The target is a PH domain-containing protein from Sphingomonadaceae.

Target sequence: MASDLFTFICEYEGGTYVSQVLAIDHEKALVEWATLLRKEQPIEGASDHIAQAACDELYSHIVPLTGLTGVWCWSATVMDELALVNIVRSAQPS

Starting nanobody, numbered sequentially along the chain: QVQLVESGGGLVQAGGSLRLSCAASGSIANALRMGWYRQAPGKQRELVAAIDMEDYISYADSVKGRFTLSRDNAKNTVYLQMNSLKPEDTAVYYCNVALRRAYWGQGTQVTVSS

Structure prediction before any mutation:
């Protein structure tokens, strides 16, 4: 199974956090991104909570953006604040 | 800015029903998610039900089959129909709307007597 490169652009409490994961689809990419958040802790005080939400069935639906290809939105309320994520299937180097 | 006003809470006997409403003072048409959280005394606030921009609805396992979330964009209102209420559903229920940030109502008390 070929993996695709996914770019995650996360906004939380006024900060912007950008990272990339490899996955077979955008649903698996969200789980891989959650693993990356737990490992790297890029979002001070919130990385584990956002990762937990990303693996929670209650927040599992990922919304494709109308009129676009390869772009999705995921969001969760984490510690009473919005975590807003745009997910982009990115071009990979050959 | 969006203000959220909850209504419909109250005291009800176990097995009864309540319908909660959350009226928004501004447009919620572009909300990323909307829904209800609840907080019982001494517990953390928990997500009860949420609806996203595609009208996909998620429910906590504890309320599935008993609670129904809906929205009316023309009225800028989110509803939670709560049936077959149990004493364990006793909590303050908060409306939440996610636009560019999270907006919260002040909460409405639901008390279910045995």
């Amino acid at each position: 199974m070929a993996s695709d490169l996914f770019t995650f652009i996360c906004e939380y409490e006024g900060g912007t956090y950008v990272s990339q994961v490899l996955a077979i689809d955008h649903e698996k990419a969200l789980v891989e991104w959650a693993t990356l958040l737990r490992k790297e802790q890029p979002i001070e005080g919130a990385s584990d909570h956002i990762a937990q939400a990303a693996c929670d069935e209650l927040y599992s639906h990922i919304v494709p953006l109308t009129g676009l290809t390869g772009v999705w939105c995921w969001s969760a309320t984490v510690m009473d604040e919005l975590a807003l994520v745009n997910i982009v299937r990115s071009a990979q180097p050959s | 800015q969006v203000q959220l006003v909850e209504s419909g809470g109250g005291l009800v006997q176990a097995g009864g029903s309540l319908r909660l409403s959350c009226a928004a003072s501004g447009s919620i048409a572009n909300a990323l998610r909307m829904g209800w959280y609840r907080q019982a005394p001494g517990k953390q606030r928990e997500l009860v039900a949420a609806i996203d921009m595609e009208d996909y609805i998620s429910y906590a396992d504890s309320v599935k089959g008993r609670f129904t979330l809906s929205r009316d964009n023309a009225k800028n209102t989110v509803y939670l129909q709560m049936n077959s209420l149990k004493p364990e559903d006793t909590a303050v229920y908060y409306c939440n709307v996610a636009l560019r940030r999270a907006y919260w109502g002040q909460g409405t008390q639901v008390t279910v007597s045995s």

All structures and binding effects described here are computed, and none has been measured.

Problem: The starting design is the first template, the running best on which each swap is made. Its Ser58, in CDR2, rests against target Leu58 and hydrogen bonds to that residue's backbone. What does Ser58 to Arg do?

Solution: The swap is expected to hurt, and the template stays. The variant has no reliable modelled pose, so its contacts are unknown. A long, charged side chain may fit poorly where a small hydroxyl meets the target's backbone.

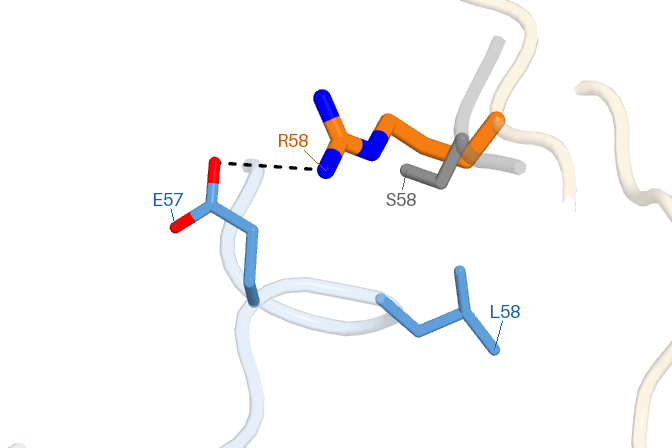
Binder Ser58 to Arg near target Glu57 and Leu58, with the old side chain gray, the new one orange and target residues blue. Each close-up shows one of several predicted models, with close polar atoms joined by dashes; only those that persist from model to model count as bonds in the text.

Problem: Binder Asp52, in CDR2, hydrogen bonds to target His61 and touches Val63. How does Asp52 to Thr fare?

Solution: Predicted affinity decreases, so Asp52 stays. The complex cannot be modelled with confidence. One possibility is that threonine cannot replace the carboxylate as a partner for the histidine.

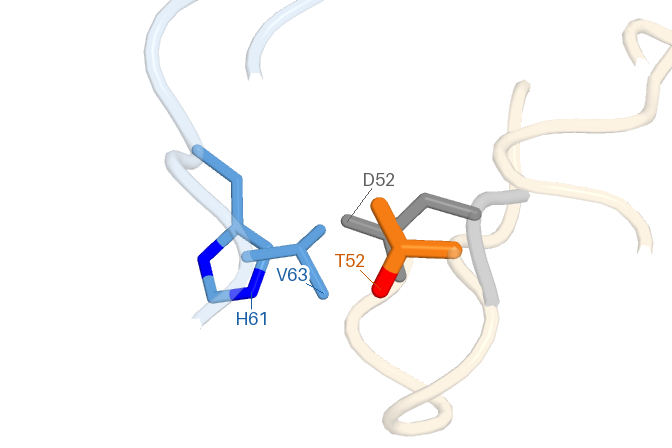
Binder Asp52 to Thr, with target His61 and Val63.

Problem: In CDR3, binder Asn96 forms a hydrogen bond with target Thr77. What follows from Asn96 to Leu?

Solution: The predicted effect is negative, and the swap is dropped. Again there is no trustworthy pose. Leucine is close to asparagine in size but its side chain cannot hydrogen bond, which probably leaves the threonine short of a partner.

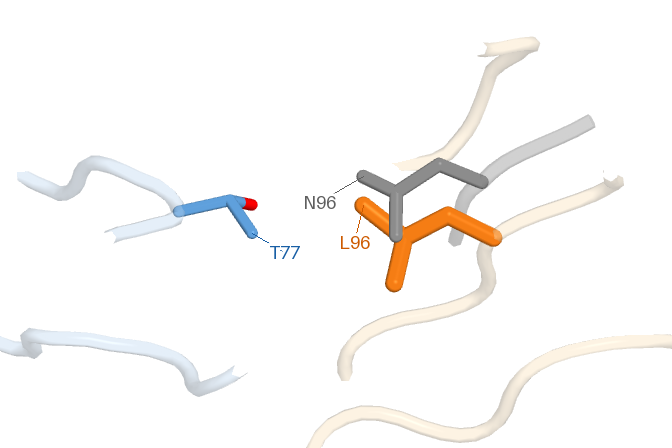
Binder Asn96 to Leu, with target Thr77.

Problem: Binder Ala98, also in CDR3, lies against target Leu82. What happens with Ala98 to Glu?

Solution: Predicted affinity increases greatly, and this variant becomes the template. Glu98 keeps the Leu82 contact, adds one with Ala76, and hydrogen bonds to target Ser75 and to both the side chain and backbone of Thr77. Binder Ala102 also reaches Thr77, while binder Leu32 loses target Leu84 and binder Glu54 loses its hydrogen bond to His61. The likely gain comes from a carboxylate that reaches polar groups on a target strand which alanine leaves unused.

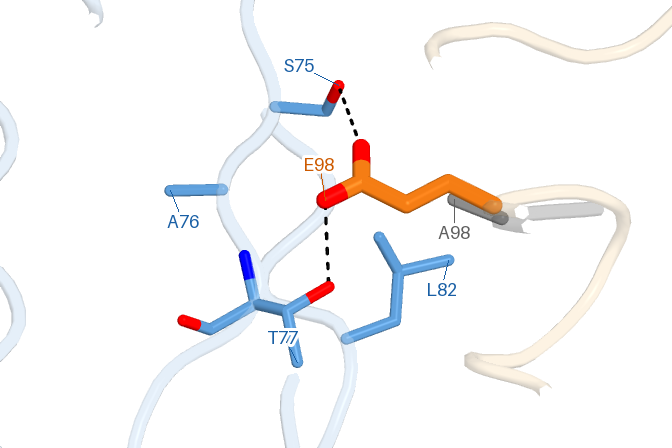
Binder Ala98 to Glu, with target Ser75, Ala76, Thr77 and Leu82.

Problem: Binder Tyr56, in CDR2, sits against target His61. How does Tyr56 to Val compare?

Solution: This swap is expected to hurt and is set aside. Valine still touches His61, binder Leu32 meets target Ser75, and binder Glu54 regains its bond to His61, but binder Ser58 loses its backbone hydrogen bond. Valine probably covers the histidine less well than a broad aromatic ring does.

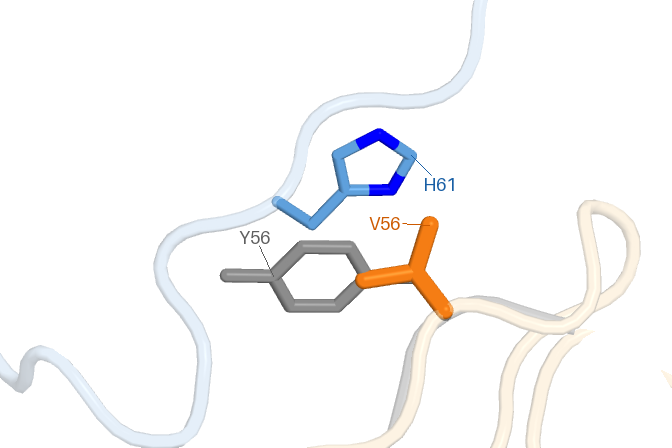
Binder Tyr56 to Val, with target His61.

Problem: Binder Glu54, in CDR2, contacts the target loop at His61, Val63 and Pro64. What is the effect of Glu54 to Gln?

Solution: Predicted affinity is essentially unchanged, and the template keeps Glu54. Glutamine touches the same three residues, and binder Leu32 picks up target Ser75 and Leu84. The two side chains have similar shapes, suggesting that the charge here matters little.

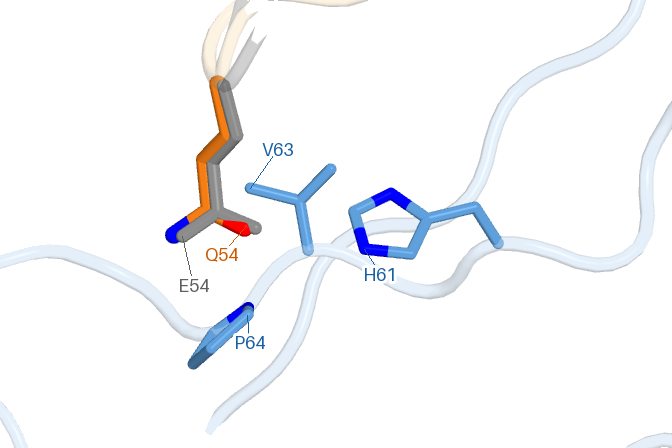
Binder Glu54 to Gln, with target His61, Val63 and Pro64.

Problem: Binder Ser58 still touches target Leu58 and bonds to its backbone. What comes of Ser58 to Ile?

Solution: The predicted effect is negative, so serine remains. Isoleucine touches Leu58 but cannot form the side-chain hydrogen bond, and binder Asn96 also loses its bond to target Thr77. Hydrophobic contact apparently does not make up for the hydroxyl.

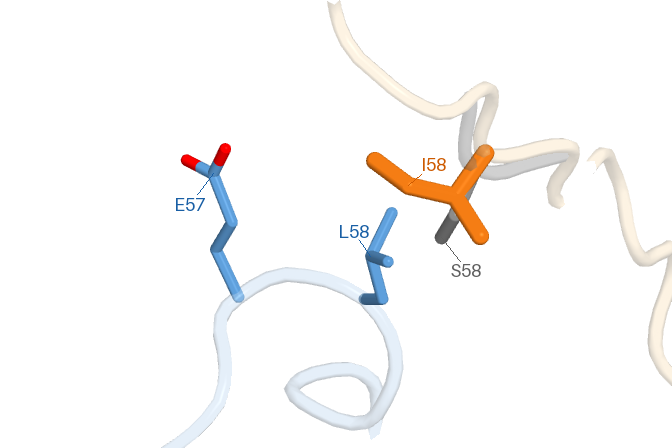
Binder Ser58 to Ile, with target Glu57 and Leu58.

Problem: Binder Leu32, in CDR1, only grazes target Cys73, Ser75, Leu82 and Leu84. What does Leu32 to Tyr bring?

Solution: The swap is expected to help, and Tyr32 joins Glu98 in the template. The tyrosine settles against Cys73 and Leu84. Its longer, flat side chain probably spans a gap to this nonpolar patch that leucine cannot quite close.

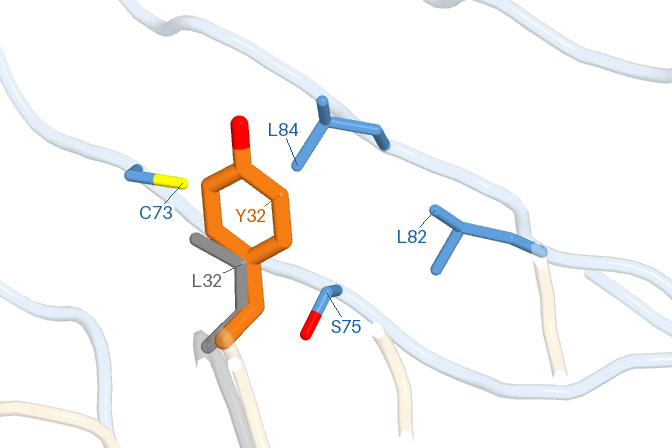
Binder Leu32 to Tyr, with target Cys73, Ser75, Leu82 and Leu84.

Problem: Binder Arg100, in CDR3, makes only glancing contact with target Leu82. How does Arg100 to Glu turn out?

Solution: Predicted affinity increases, and Glu100 is carried forward with Tyr32 and Glu98. The glutamate likewise just brushes Leu82, and binder Met53 loses its contact with target Val63. The contacts do not explain this gain.

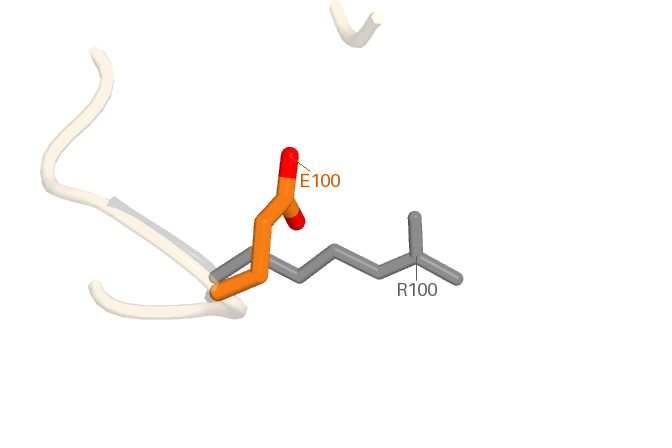
Binder Arg100 to Glu, with no target residue close enough to be drawn.

Problem: Binder Asp52 holds its hydrogen bond to target His61 and its contact with Val63. What about Asp52 to Tyr?

Solution: This round's swap is expected to hurt, leaving the template as it is. Tyrosine touches both residues but makes no hydrogen bond to His61. Binder Glu54 loses target Val63 and Pro64, and framework Tyr37 loses its hydrogen bond to target Tyr59. Together with the threonine result, this suggests that the position favors aspartate's pairing with the histidine.

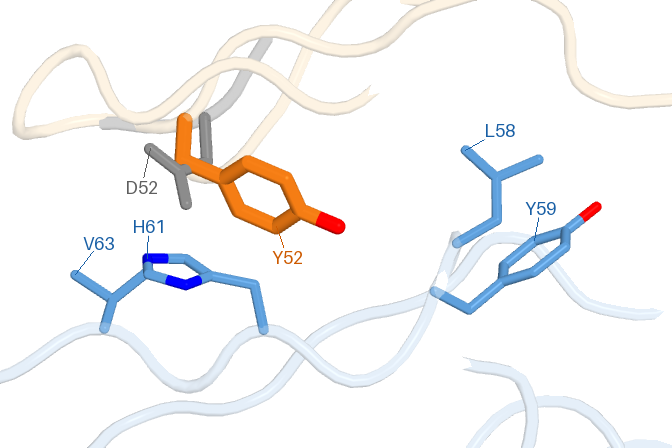
Binder Asp52 to Tyr, with target Leu58, Tyr59, His61 and Val63.

Problem: Binder Glu98 hydrogen bonds to target Ser75 and Thr77 and rests on Ala76 and Leu82. What results from Glu98 to Trp?

Solution: The predicted effect is strongly negative, and Glu98 is retained. No dependable pose emerges. Tryptophan cannot accept hydrogen bonds as a carboxylate does, and its bulk may also crowd the strand.

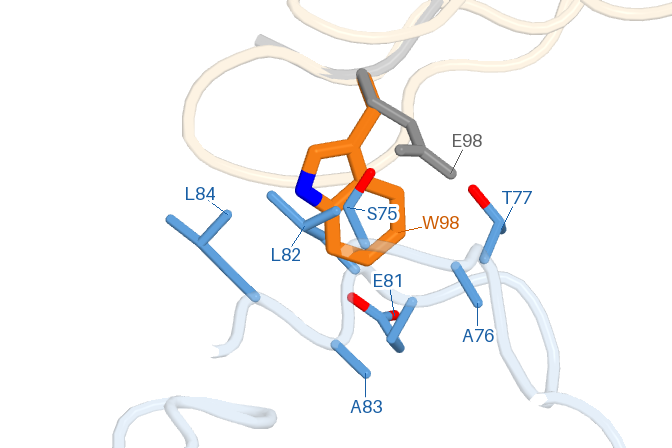
Binder Glu98 to Trp, laid onto the template's pose, with target Ser75, Ala76, Thr77 and Leu82 among the residues drawn.

Problem: With binder Ser58 against target Leu58 and bonded to its backbone, what does Ser58 to Tyr change?

Solution: Predicted affinity decreases, and the swap is discarded. Tyrosine touches Leu58 without the hydrogen bond, although binder Met53 regains target Val63 and binder Glu54 bonds to His61. Its hydroxyl probably sits too far out to stand in for serine's. Arginine, isoleucine and tyrosine together point to a preference for a small hydrogen-bond donor.

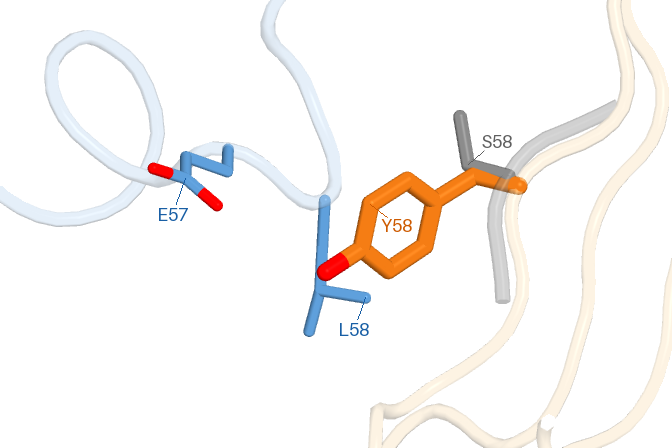
Binder Ser58 to Tyr, with target Glu57 and Leu58.

Problem: The ring of binder Tyr56 lies on target His61. What is the result of Tyr56 to Ser?

Solution: The swap is expected to hurt a great deal, so Tyr56 stays. Serine still contacts His61, while binder Ala102 loses target Thr77. As with valine, merely touching the histidine seems insufficient, and a hydroxyl alone does not replace the ring.

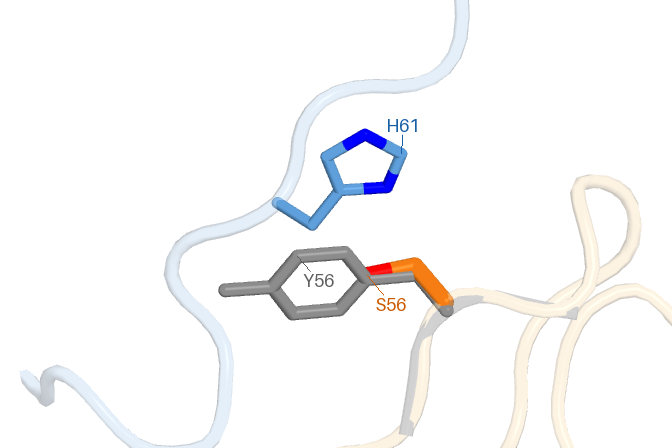
Binder Tyr56 to Ser, with target His61.

Problem: Binder Glu98 engages target Ser75, Ala76, Thr77 and Leu82. With Tyr32 and Glu100 now present, what does Glu98 to Ala do?

Solution: Predicted affinity decreases sharply, and the template keeps its glutamate. Alanine retains only the Leu82 contact. Binder Ala102 loses target Thr77, though binder Met53 regains Val63. This mirrors the fourth round and supports the idea that the hydrogen bonds to the strand account for much of glutamate's advantage.

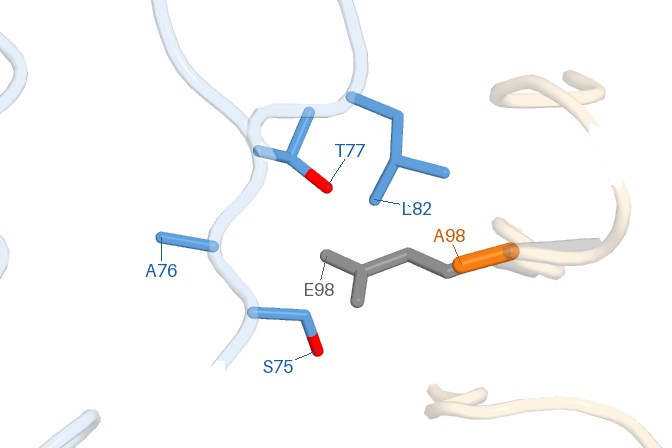
Binder Glu98 to Ala, with target Ser75, Ala76, Thr77 and Leu82.

Problem: Binder Tyr32 leans on target Cys73 and Leu84. How does Tyr32 to Asn perform?

Solution: The predicted effect is large and negative, so Tyr32 remains. Asparagine only skims Cys73, Ser75 and Leu84, while binder Met53 regains target Val63. Being short and polar, asparagine probably offers neither the reach nor the nonpolar surface that this patch favors.

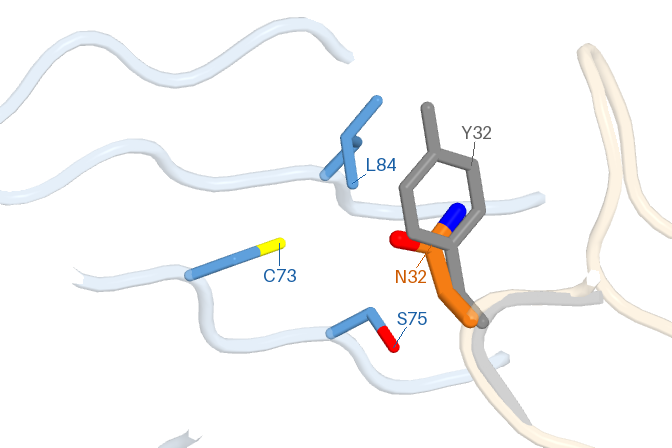
Binder Tyr32 to Asn, with target Cys73, Ser75 and Leu84.

Problem: Binder Glu98 bonds to target Ser75 and Thr77, including the Thr77 backbone, and touches Ala76 and Leu82. Where does Glu98 to Asn lead?

Solution: It is expected to hurt, though less than alanine or tryptophan, and is not adopted. Asparagine keeps one hydrogen bond to Thr77 and the Leu82 contact. Binder Arg33 and Tyr37 gain bonds to the target's Leu58 backbone and Thr77 respectively, but binder Asp52 loses Val63 and binder Ala102 loses Thr77 and Leu82. The shorter, neutral amide seems to do only part of glutamate's job.

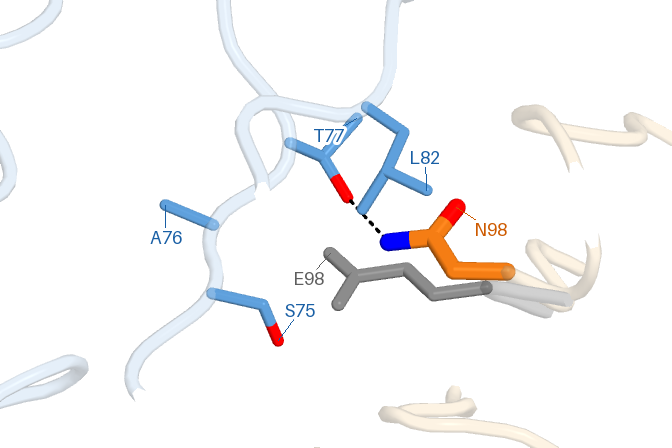
Binder Glu98 to Asn, with target Ser75, Ala76, Thr77 and Leu82.

Problem: Binder Arg33, in CDR1, lies against target Tyr59. What happens with Arg33 to Val?

Solution: Predicted affinity decreases steeply, and Arg33 is kept. The variant's pose is too uncertain to read. Arginine's long side chain and flat, charged tip suit an aromatic partner, and valine probably cannot reach the ring in the same way.

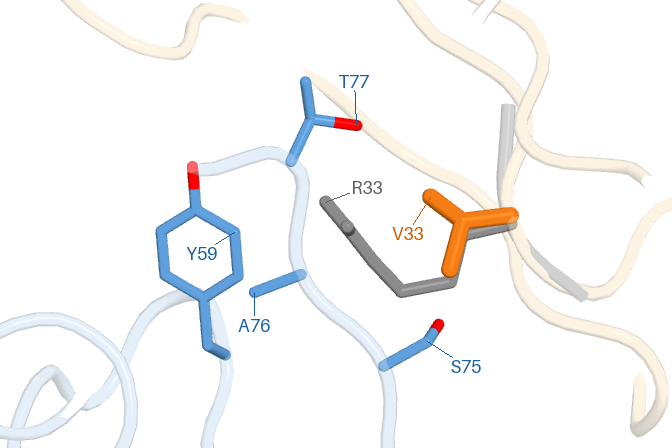
Binder Arg33 to Val, laid onto the template's pose, with target Tyr59, Ser75, Ala76 and Thr77.

Problem: Binder Tyr56 contacts target His61. What does Tyr56 to Asp do?

Solution: The predicted effect is strongly negative, and the template stands. Aspartate touches His61 without hydrogen bonding to it, and binder Ser58 loses its bond to the target's Leu58 backbone. All three replacements at position 56 are smaller and lack a ring, so the lost aromatic surface is the likeliest common cause.

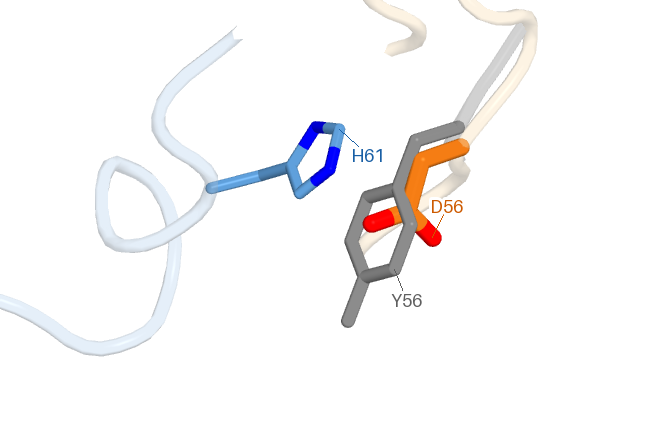
Binder Tyr56 to Asp, with target His61.

The best design overall carries Leu32 to Tyr, Ala98 to Glu and Arg100 to Glu. Its predicted affinity is far higher than that of the starting nanobody, and its interface is modelled with confidence.

Final sequence: QVQLVESGGGLVQAGGSLRLSCAASGSIANAYRMGWYRQAPGKQRELVAAIDMEDYISYADSVKGRFTLSRDNAKNTVYLQMNSLKPEDTAVYYCNVELERAYWGQGTQVTVSS

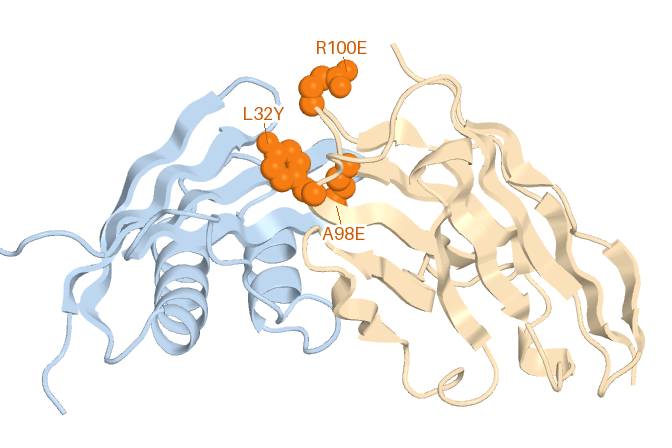
The final complex, with the target pale blue, the binder pale orange and the side chains that differ from the start as orange spheres.

Along the target's strands, the predictions favor a long hydrogen-bond acceptor, glutamate, at binder position 98 to engage Ser75 and Thr77, with Asn96 as another polar partner for Thr77. They favor a large aromatic side chain at binder position 32 to reach Cys73 and Leu84. Glutamate is also preferred to arginine at binder position 100, for reasons the contacts do not reveal.

At the target loop from Leu58 to Pro64, the predictions favor binder Asp52 bonding to His61, Tyr56 covering that histidine, a small Ser58 bonding to the backbone, and Arg33 lying on Tyr59. Binder position 54 accepts either glutamate or glutamine. Framework residues complete the modelled interface, although no round tests them: Tyr37 bonds to target Tyr59, Leu47 touches Leu58 and Tyr59, Arg45 forms a salt bridge with Asp80, and Trp104 contacts Thr77 and Asp80.

The predictions weigh against shrinking binder residues 32, 33, 56 or 98, adding bulk at 52, 58 or 98, and giving up the hydrogen bonds made by 52, 58, 96 and 98.